Interviewer: What surface of the target does this binder cover?

Designer: It covers several strands and their adjoining loops on the TRAM domain of RimO, the ribosomal protein uS12 methylthiotransferase of Bacteroides fragilis. The surface is largely acidic, with a few exposed hydrophobic side chains and an arginine.

Interviewer: The target sequence is ASKVGQKMKVIIDRIEGEYYIGRTEFDSPEVDPEVLIRCEGDNLMIGNFYQVQVIDSDEFDLFGEII

The starting binder, an antibody Fv, is VH: QVQLPESGPRLVKPSETLSLTCSVSGEGSDIDRMNFTWIRQHPGKGLEWIGNIYSDGSTEYSPSLKTRLTISIDTSKNQFYLRLNSATAADTAVYYCARLKRYPLRGGTESQTIDVWGQGTTVTVSS VL: DIVMTQSPLSLPVTPGEPASISCRSSQSVVNSYGKNYLDWYLQKPGQSPQLLIYLNSLQYSGVPDRFSGSGSGTYFTLKISRVEAEDVGVYYCMQSIEFPLTFGQGTKVEIK

This is the structural model for those sequences.
Amino acid sequence: ASKVGQKMKVIIDRIEGEYYIGRTEFDSPEVDPEVLIRCEGDNLMIGNFYQVQVIDSDEFDLFGEII
Amino acid sequence: QVQLPESGPRLVKPSETLSLTCSVSGEGSDIDRMNFTWIRQHPGKGLEWIGNIYSDGSTEYSPSLKTRLTISIDTSKNQFYLRLNSATAADTAVYYCARLKRYPLRGGTESQTIDVWGQGTTVTVSS
Amino acid sequence: DIVMTQSPLSLPVTPGEPASISCRSSQSVVNSYGKNYLDWYLQKPGQSPQLLIYLNSLQYSGVPDRFSGSGSGTYFTLKISRVEAEDVGVYYCMQSIEFPLTFGQGTKVEIK
Repeated sequence: ASKVGQKMKVIIDRIEGEYYIGRTEFDSPEVDPEVLIRCEGDNLMIGNFYQVQVIDSDEFDLFGEII
Repeated sequence: QVQLPESGPRLVKPSETLSLTCSVSGEGSDIDRMNFTWIRQHPGKGLEWIGNIYSDGSTEYSPSLKTRLTISIDTSKNQFYLRLNSATAADTAVYYCARLKRYPLRGGTESQTIDVWGQGTTVTVSS
Repeated sequence: DIVMTQSPLSLPVTPGEPASISCRSSQSVVNSYGKNYLDWYLQKPGQSPQLLIYLNSLQYSGVPDRFSGSGSGTYFTLKISRVEAEDVGVYYCMQSIEFPLTFGQGTKVEIK
């Protein structure tokens, strides 16, 4: 199902390169897609939850923006 | 929130350099990780893109202005600048600085959007 | 350069009624994955422009739900489901698929 446009609660797990990497509060880290958020001017804290709008997705990942 | 006040006046004489400053402040204003743009609006007319400056120092300039245009940044002052040489009356406009937000998309692509705008500053070029 | 053409250029409205603005591009603004690089802005009287809709259909944070975008390729529509008095101003579409970034000429929305 298309998740583009959906708003979801995302926990930040780590930083990789130019991205924060997270997951939704209901997802298993082993089987569910990661949420990628570009590190651009924001200072997100690892372990915190944020509201995220999904802006795109592919077979493996969601791409999001803090709202 | 990020704030982007423009400063600089101005009455500018023809052939002189038009110079503007954008001061960046507010939450999420780590200028080293931000991207910016200049936009202008001629009297009674619509919006015209001038150029971008990115966090890596690279720039993109409107082809119509490129030969006269310099956009630069001073990270120690949290400021970025517009210089437009050899001003003419056609450069009279309201000038806006603004933030470009880049959005990651599938396939390693990205888009960019102007999401936060300064209040604008009027520049008149007149002899 | 991609020319963005808006219609209508002037749109008198009655509060509470719907409104619709179209934007047509001279070339496709769609990337190879089907994403439309089309944004909508509102410039209220005496103010700077503000972002309403990005990537054709996504609402920017804080933008009321009555604003929606649709379309694809070269033809796009901004809809206001129920116009409020605060919605007056000039609406611009913008493409960002290629440089130079270009705006439509604007649609002035005003209370009749």

How does it sit on that surface?

Designer: None of these binders has been made or assayed, so all structures and outcomes are predictions. Numbering runs sequentially along each chain, not by an antibody scheme. Binder residues carry VH or VL, and all others are the target's.

CDR-H3 supplies most of the interface. VH Lys101 forms salt bridges with Asp42 and Glu65, VH Arg102 with Glu40, and VH Glu110 with Arg38. The stretch from VH Tyr103 to VH Arg106 lies across Tyr19, Ile55, Asp56 and Phe63, while VL meets Gln53, Ile55 and Asp56. Each round starts from the best design so far, the parent sequence.

Interviewer: Does the VH Arg33Lys variant show enhanced affinity over the starting design?

Designer: No, predicted affinity is comparable. In CDR-H1, the arginine only grazes Cys39, Glu40 and Gly41, while the lysine rests against Glu40. Both put a positive charge beside an acidic loop, which may be why little changes. The parent sequence stays.

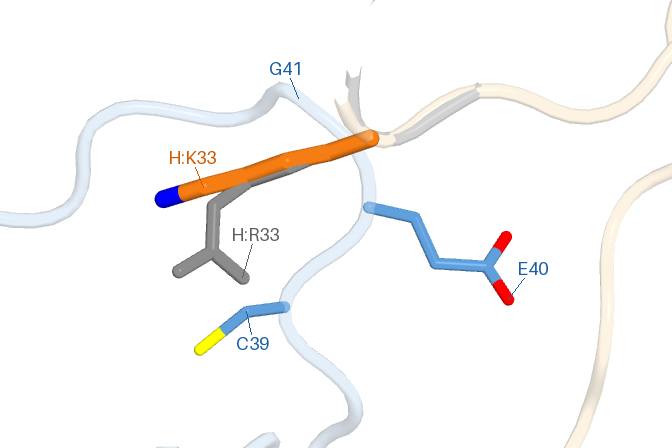
VH Arg33Lys beside target Cys39, Glu40 and Gly41, with the old side chain gray, the new one orange and target residues blue. The close-ups each come from a single predicted structure, whose polar contacts are dashed; a bond that most other predictions lack is treated as absent in the text.

Interviewer: Does VH Lys101Tyr + VL Leu58Arg improve binding?

Designer: No, predicted binding declines sharply. In the parent, VH Lys101 makes its salt bridges and hydrogen-bonds to the Glu40 backbone, and VL Leu58 in CDR-L2 lies against Ile55. The variant cannot be placed reliably, so its contacts are unknown. Removing a charge from an acidic patch could hurt, as could adding one beside a hydrophobic residue.

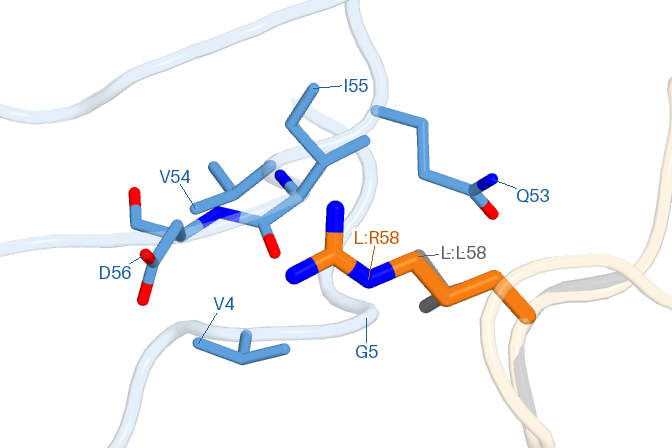
VL Leu58Arg, laid onto the parent's pose, near target Gln53, Ile55 and Asp56.

Interviewer: How would VH Arg33His + VH Lys101Trp change engagement with the target?

Designer: It greatly weakens modelled engagement. VH His33 just brushes Glu40. VH Trp101 leans on Glu65 but has neither the lysine's salt bridges nor its hydrogen bond, and Glu40 also loses its bonds to VH Asn35 and VH Arg102. I suspect the missing lysine, though neither mutation is isolated.

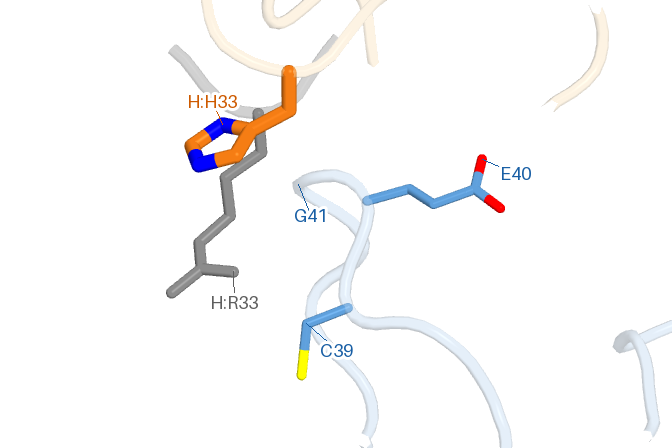
VH Arg33His beside target Cys39, Glu40 and Gly41.

Interviewer: Is affinity enhanced with VH Tyr103Met + VH Arg106Lys?

Designer: No, computed affinity is comparable, so the parent stands. The methionine covers Ile55 and Glu65 as the tyrosine does. The lysine keeps the backbone hydrogen bond to Asp56 and adds contact with Ser57 and Phe63. VL gains some packing but loses the bond from VL Gln59 to Gln53. Both replacements seem to preserve the original roles.

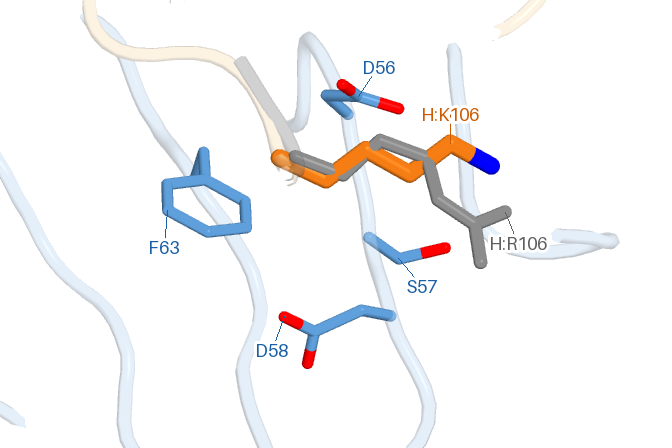
VH Arg106Lys with target Asp56, Ser57, Asp58 and Phe63.

Interviewer: Compared with the parent sequence, does VH Pro104Thr bind better?

Designer: Yes, predicted binding improves. The proline sits against Tyr19, Arg38 and Phe63. Threonine keeps the contact with both aromatic rings and adds hydrogen bonds to Tyr19 and Arg38, so a small side chain with a hydroxyl appears to suit this partly polar spot. VH Asp30 also gains a backbone hydrogen bond with Gly41. This mutation joins the parent sequence.

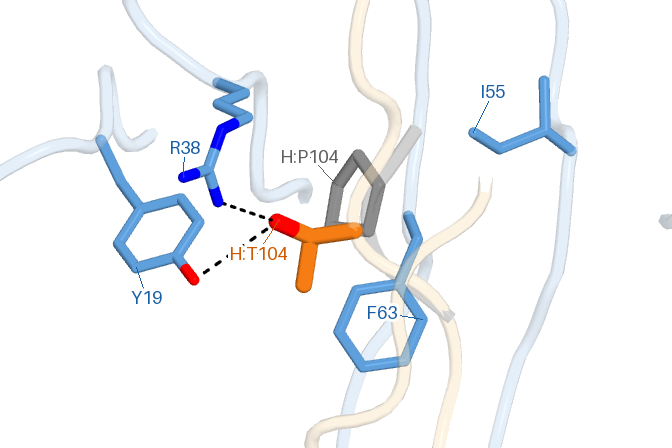
VH Pro104Thr among target Tyr19, Arg38, Ile55 and Phe63.

Interviewer: What does VH Tyr103Thr do to engagement?

Designer: It is predicted to weaken it. Threonine still touches Ile55 and Glu65, and even hydrogen-bonds to Glu65. However, VH Lys101 loses its salt bridge to that glutamate, VH Arg102 comes off Arg38, and VH Leu105 comes off Ile55. The short, branched side chain may gain its bond at its neighbours' expense.

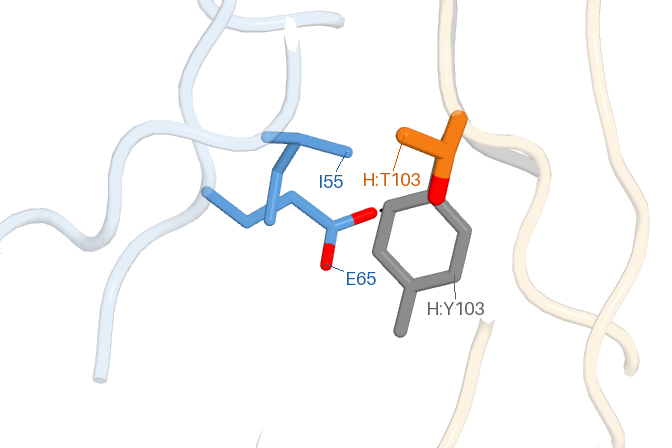
VH Tyr103Thr with target Ile55 and Glu65.

Interviewer: Does VL Lys35Ile enhance affinity?

Designer: No, expected affinity is diminished. In the current parent, this CDR-L1 lysine hydrogen-bonds to the Ile55 backbone and forms a salt bridge with Asp56. Isoleucine can do neither and hardly reaches Asp56, which probably explains the decline. CDR-H1 also loses contacts with Gly41.

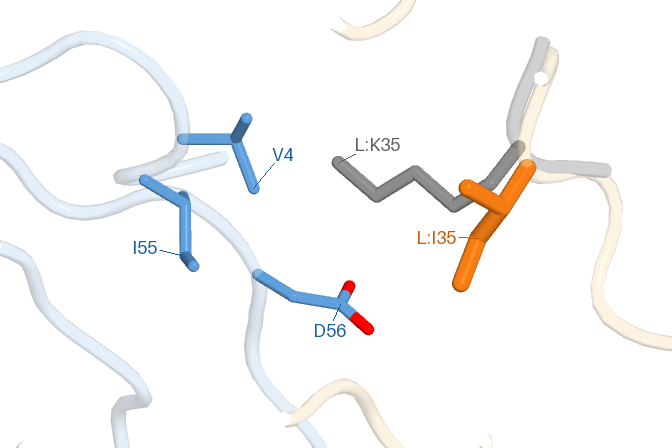
VL Lys35Ile near target Val4, Ile55 and Asp56.

Interviewer: Does the VH Leu105Ile version have improved binding?

Designer: No, modelled binding declines. Leucine lies against Ile55 and Asp56, whereas isoleucine only skims Asp56, and the bond from VL Gln59 to Gln53 disappears. The two side chains are equal in size and both hydrophobic, so the likely issue is shape, since isoleucine branches closer to the backbone.

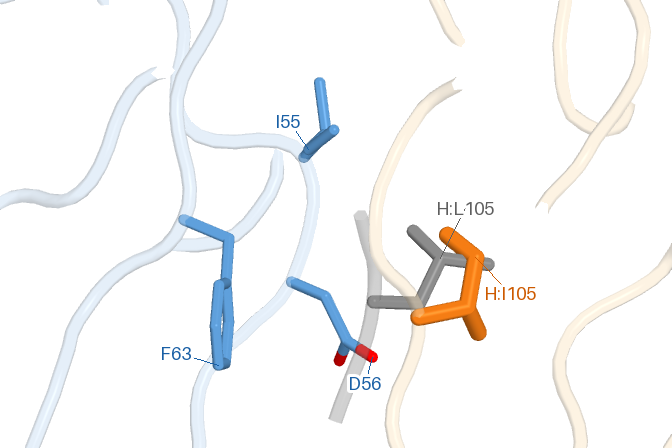
VH Leu105Ile with target Ile55, Asp56 and Phe63.

Interviewer: How would VH Arg102Gln + VH Glu110Trp change engagement?

Designer: It weakens predicted engagement. Glutamine replaces a positive charge next to Arg38 with a hydrogen bond and keeps the backbone bond to Glu40, but gives up the Glu40 salt bridge. Tryptophan loses the salt bridge to Arg38 and finds no lasting contact. Relieving the repulsion apparently does not repay the lost charge pairs, although the two effects cannot be separated.

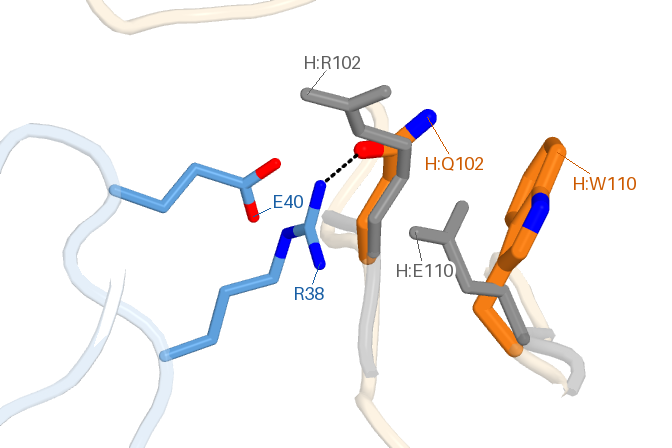
VH Arg102Gln + VH Glu110Trp with target Arg38 and Glu40.

Interviewer: Does VH Arg33Ala show enhanced affinity over the parent sequence?

Designer: No, computed affinity is comparable, and the arginine stays. It has only glancing contact with Glu18 and the loop from Cys39 to Gly41, and alanine still brushes Glu40 and Gly41. Since most of the side chain can go, it probably contributes little in this parent.

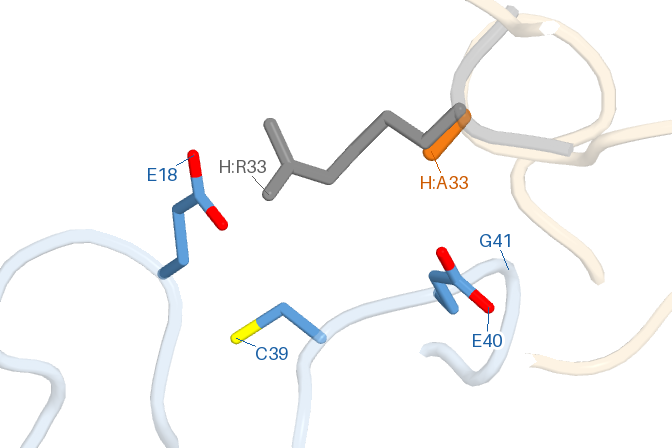
VH Arg33Ala near target Glu18, Cys39, Glu40 and Gly41.

Interviewer: Is binding improved by VL Lys35Phe + VL Leu58Tyr?

Designer: No, predicted binding falls steeply. Phenylalanine touches Asp56 but lacks the lysine's salt bridge and its bond to the Ile55 backbone. Tyrosine keeps the leucine's contacts with Gln53 and Ile55 and bonds to that backbone itself, yet VH Leu105 loses its hold on Ile55 and Asp56. The lost charge may matter, and the rings may also crowd CDR-H3.

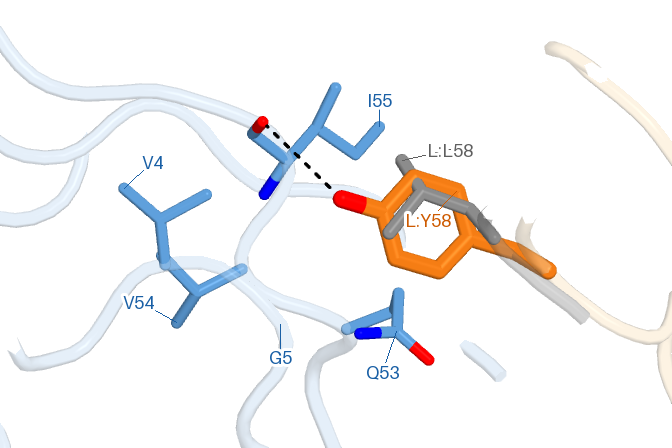
VL Leu58Tyr near target Gln53, Val54 and Ile55.

Interviewer: How does VH Tyr103His + VL Tyr54Phe affect engagement?

Designer: It strengthens modelled engagement, and both mutations enter the parent sequence. Histidine keeps the packing against Ile55 and Glu65 and adds a hydrogen bond to Glu65. In the framework, VL Phe54 stays on Ile55 but loses the tyrosine's bond to Gln53. VH Thr103 also bonds to Glu65 and fares worse, so that bond alone is no explanation. Combining it with a ring may help, but either mutation could be responsible.

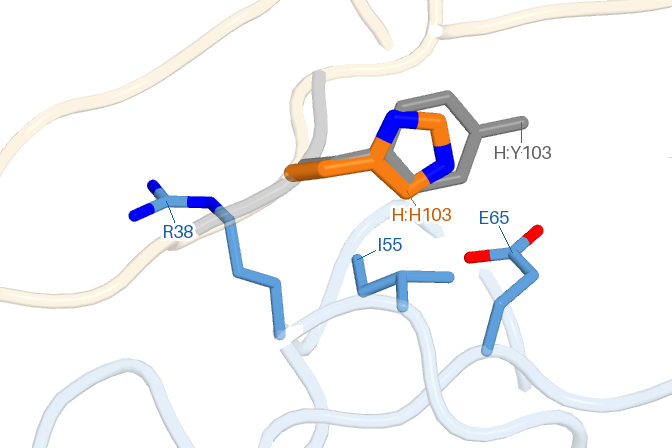
VH Tyr103His with target Arg38, Ile55 and Glu65.

Interviewer: Does VH Leu105Gly + VH Arg106Pro enhance affinity?

Designer: No, predicted affinity is greatly diminished. Glycine gives up the leucine's packing against Ile55 and Asp56. In this parent, the arginine holds Asp56 by a salt bridge and a backbone hydrogen bond, and also bonds to the Ser57 backbone. Proline touches Asp56, Asp58 and Phe63 but, with no charge or backbone NH, makes none of those bonds. Either mutation could also reshape the loop.

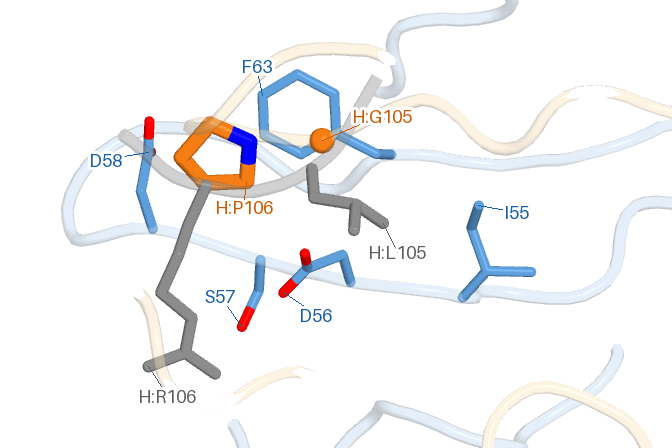
VH Leu105Gly + VH Arg106Pro with target Ile55, Asp56, Ser57, Asp58 and Phe63.

Interviewer: Does VH Ser29Thr bind better than the parent sequence?

Designer: No, expected binding is on a par, so the serine stays. Both residues sit in CDR-H1, scarcely reaching Gly41 and Asn43. VH Arg106 loses its Asp56 salt bridge and its bond to Ser57 without evident cost, which suggests those two contacts are dispensable.

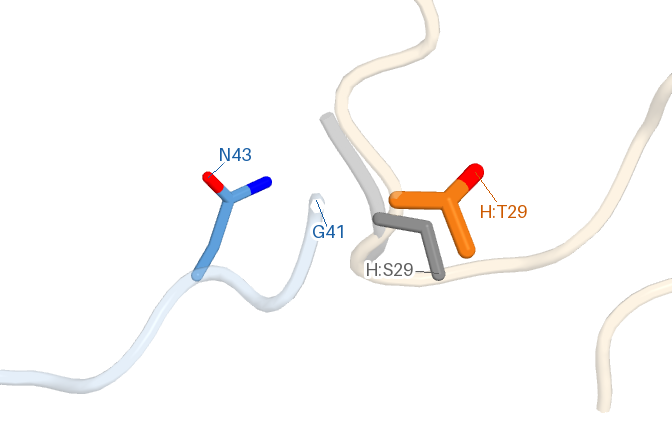
VH Ser29Thr near target Gly41 and Asn43.

Interviewer: How would VH His103Ile + VH Arg106Asn change engagement?

Designer: It severely weakens predicted engagement. No dependable pose emerges, so I can reason only from the parent. Isoleucine cannot make the histidine's hydrogen bond to Glu65, and asparagine lacks the arginine's reach and charge near Asp56. How much each matters is unresolved.

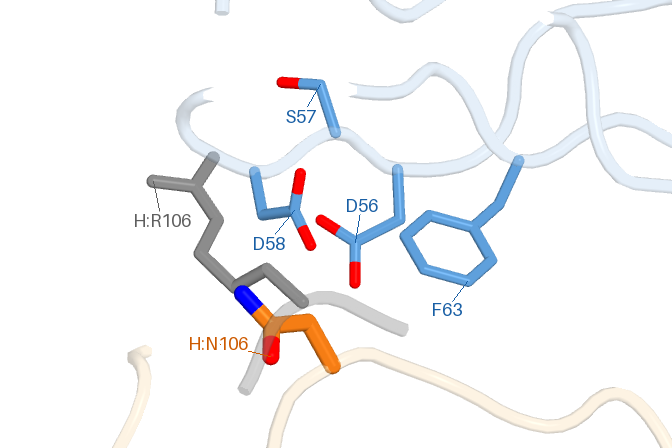
VH Arg106Asn with target Asp56, Ser57, Asp58 and Phe63.

Interviewer: Does VH Ser29Leu + VH Thr113Ser show enhanced affinity?

Designer: Yes, computed affinity is enhanced, and both mutations are kept. Leucine, like serine, only grazes Gly41 and Asn43, and VH position 113 in CDR-H3 has no stable target contact before or after. Elsewhere, VH Arg33 settles against Glu40 and VH Lys101 against Glu65, while VH Asn35 loses its bond to Glu40 and VH Lys101 its salt bridge to Asp42. These contacts do not explain the gain.

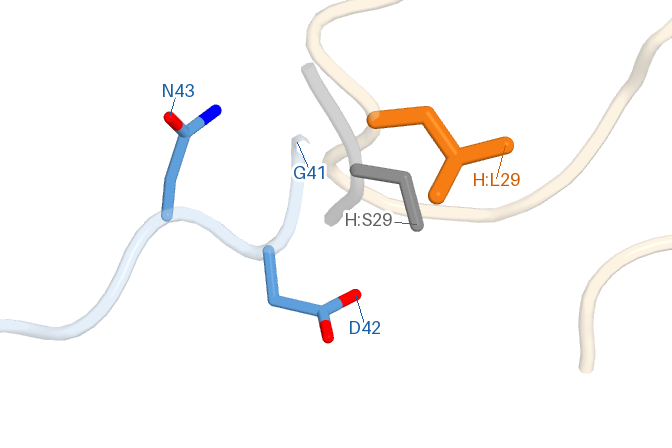
VH Ser29Leu near target Gly41, Asp42 and Asn43.

Interviewer: Which design is best overall?

Designer: The one carrying VH Ser29Leu + VH Tyr103His + VH Pro104Thr + VH Thr113Ser + VL Tyr54Phe. It is predicted to bind far better than the start, with a confidently modelled interface.

Its sequence is VH: QVQLPESGPRLVKPSETLSLTCSVSGEGLDIDRMNFTWIRQHPGKGLEWIGNIYSDGSTEYSPSLKTRLTISIDTSKNQFYLRLNSATAADTAVYYCARLKRHTLRGGTESQSIDVWGQGTTVTVSS VL: DIVMTQSPLSLPVTPGEPASISCRSSQSVVNSYGKNYLDWYLQKPGQSPQLLIFLNSLQYSGVPDRFSGSGSGTYFTLKISRVEAEDVGVYYCMQSIEFPLTFGQGTKVEIK

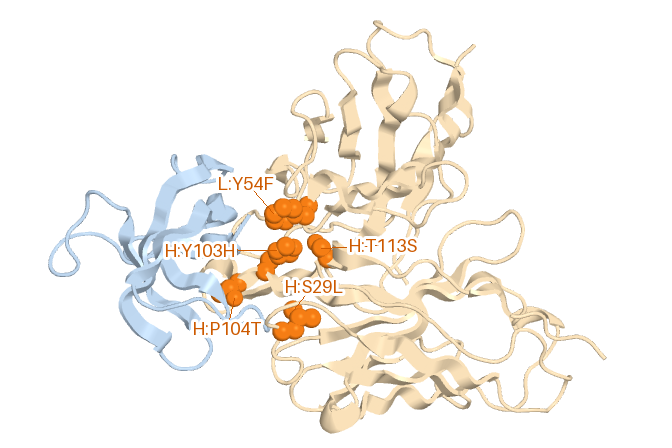
The whole final complex, with the target pale blue, the binder pale orange and the side chains that differ from the start as orange spheres.

Interviewer: What does this target want from a binder?

Designer: The predictions favor complementary charges around a closely fitted CDR-H3. That means lysine at VH 101 near Glu40 and Glu65, lysine at VL 35 by Asp56, and keeping the pair VH Arg102 and VH Glu110 near Glu40 and Arg38. Of these, only VL Lys35 is examined alone. At VH 106, arginine or lysine appears acceptable, each keeping the backbone bond to Asp56.

In the middle of the loop, they favor threonine at VH 104, against Tyr19, Arg38 and Phe63, and leucine at VH 105, against Ile55 and Asp56. Histidine at VH 103, together with VL Phe54, does well over Ile55 and Glu65. VH 33 tolerates lysine or alanine, and VH Leu29 with VH Ser113 helps for reasons that remain unclear.

They disfavor threonine at VH 103, isoleucine at VH 105 and hydrophobic replacements for the interface lysines. On evidence from paired mutations only, they also argue against glycine and proline at VH 105 and 106, isoleucine and asparagine at VH 103 and 106, and larger residues in place of VL Leu58. A new hydrogen bond seems to pay only when the surrounding packing and charge pairs survive.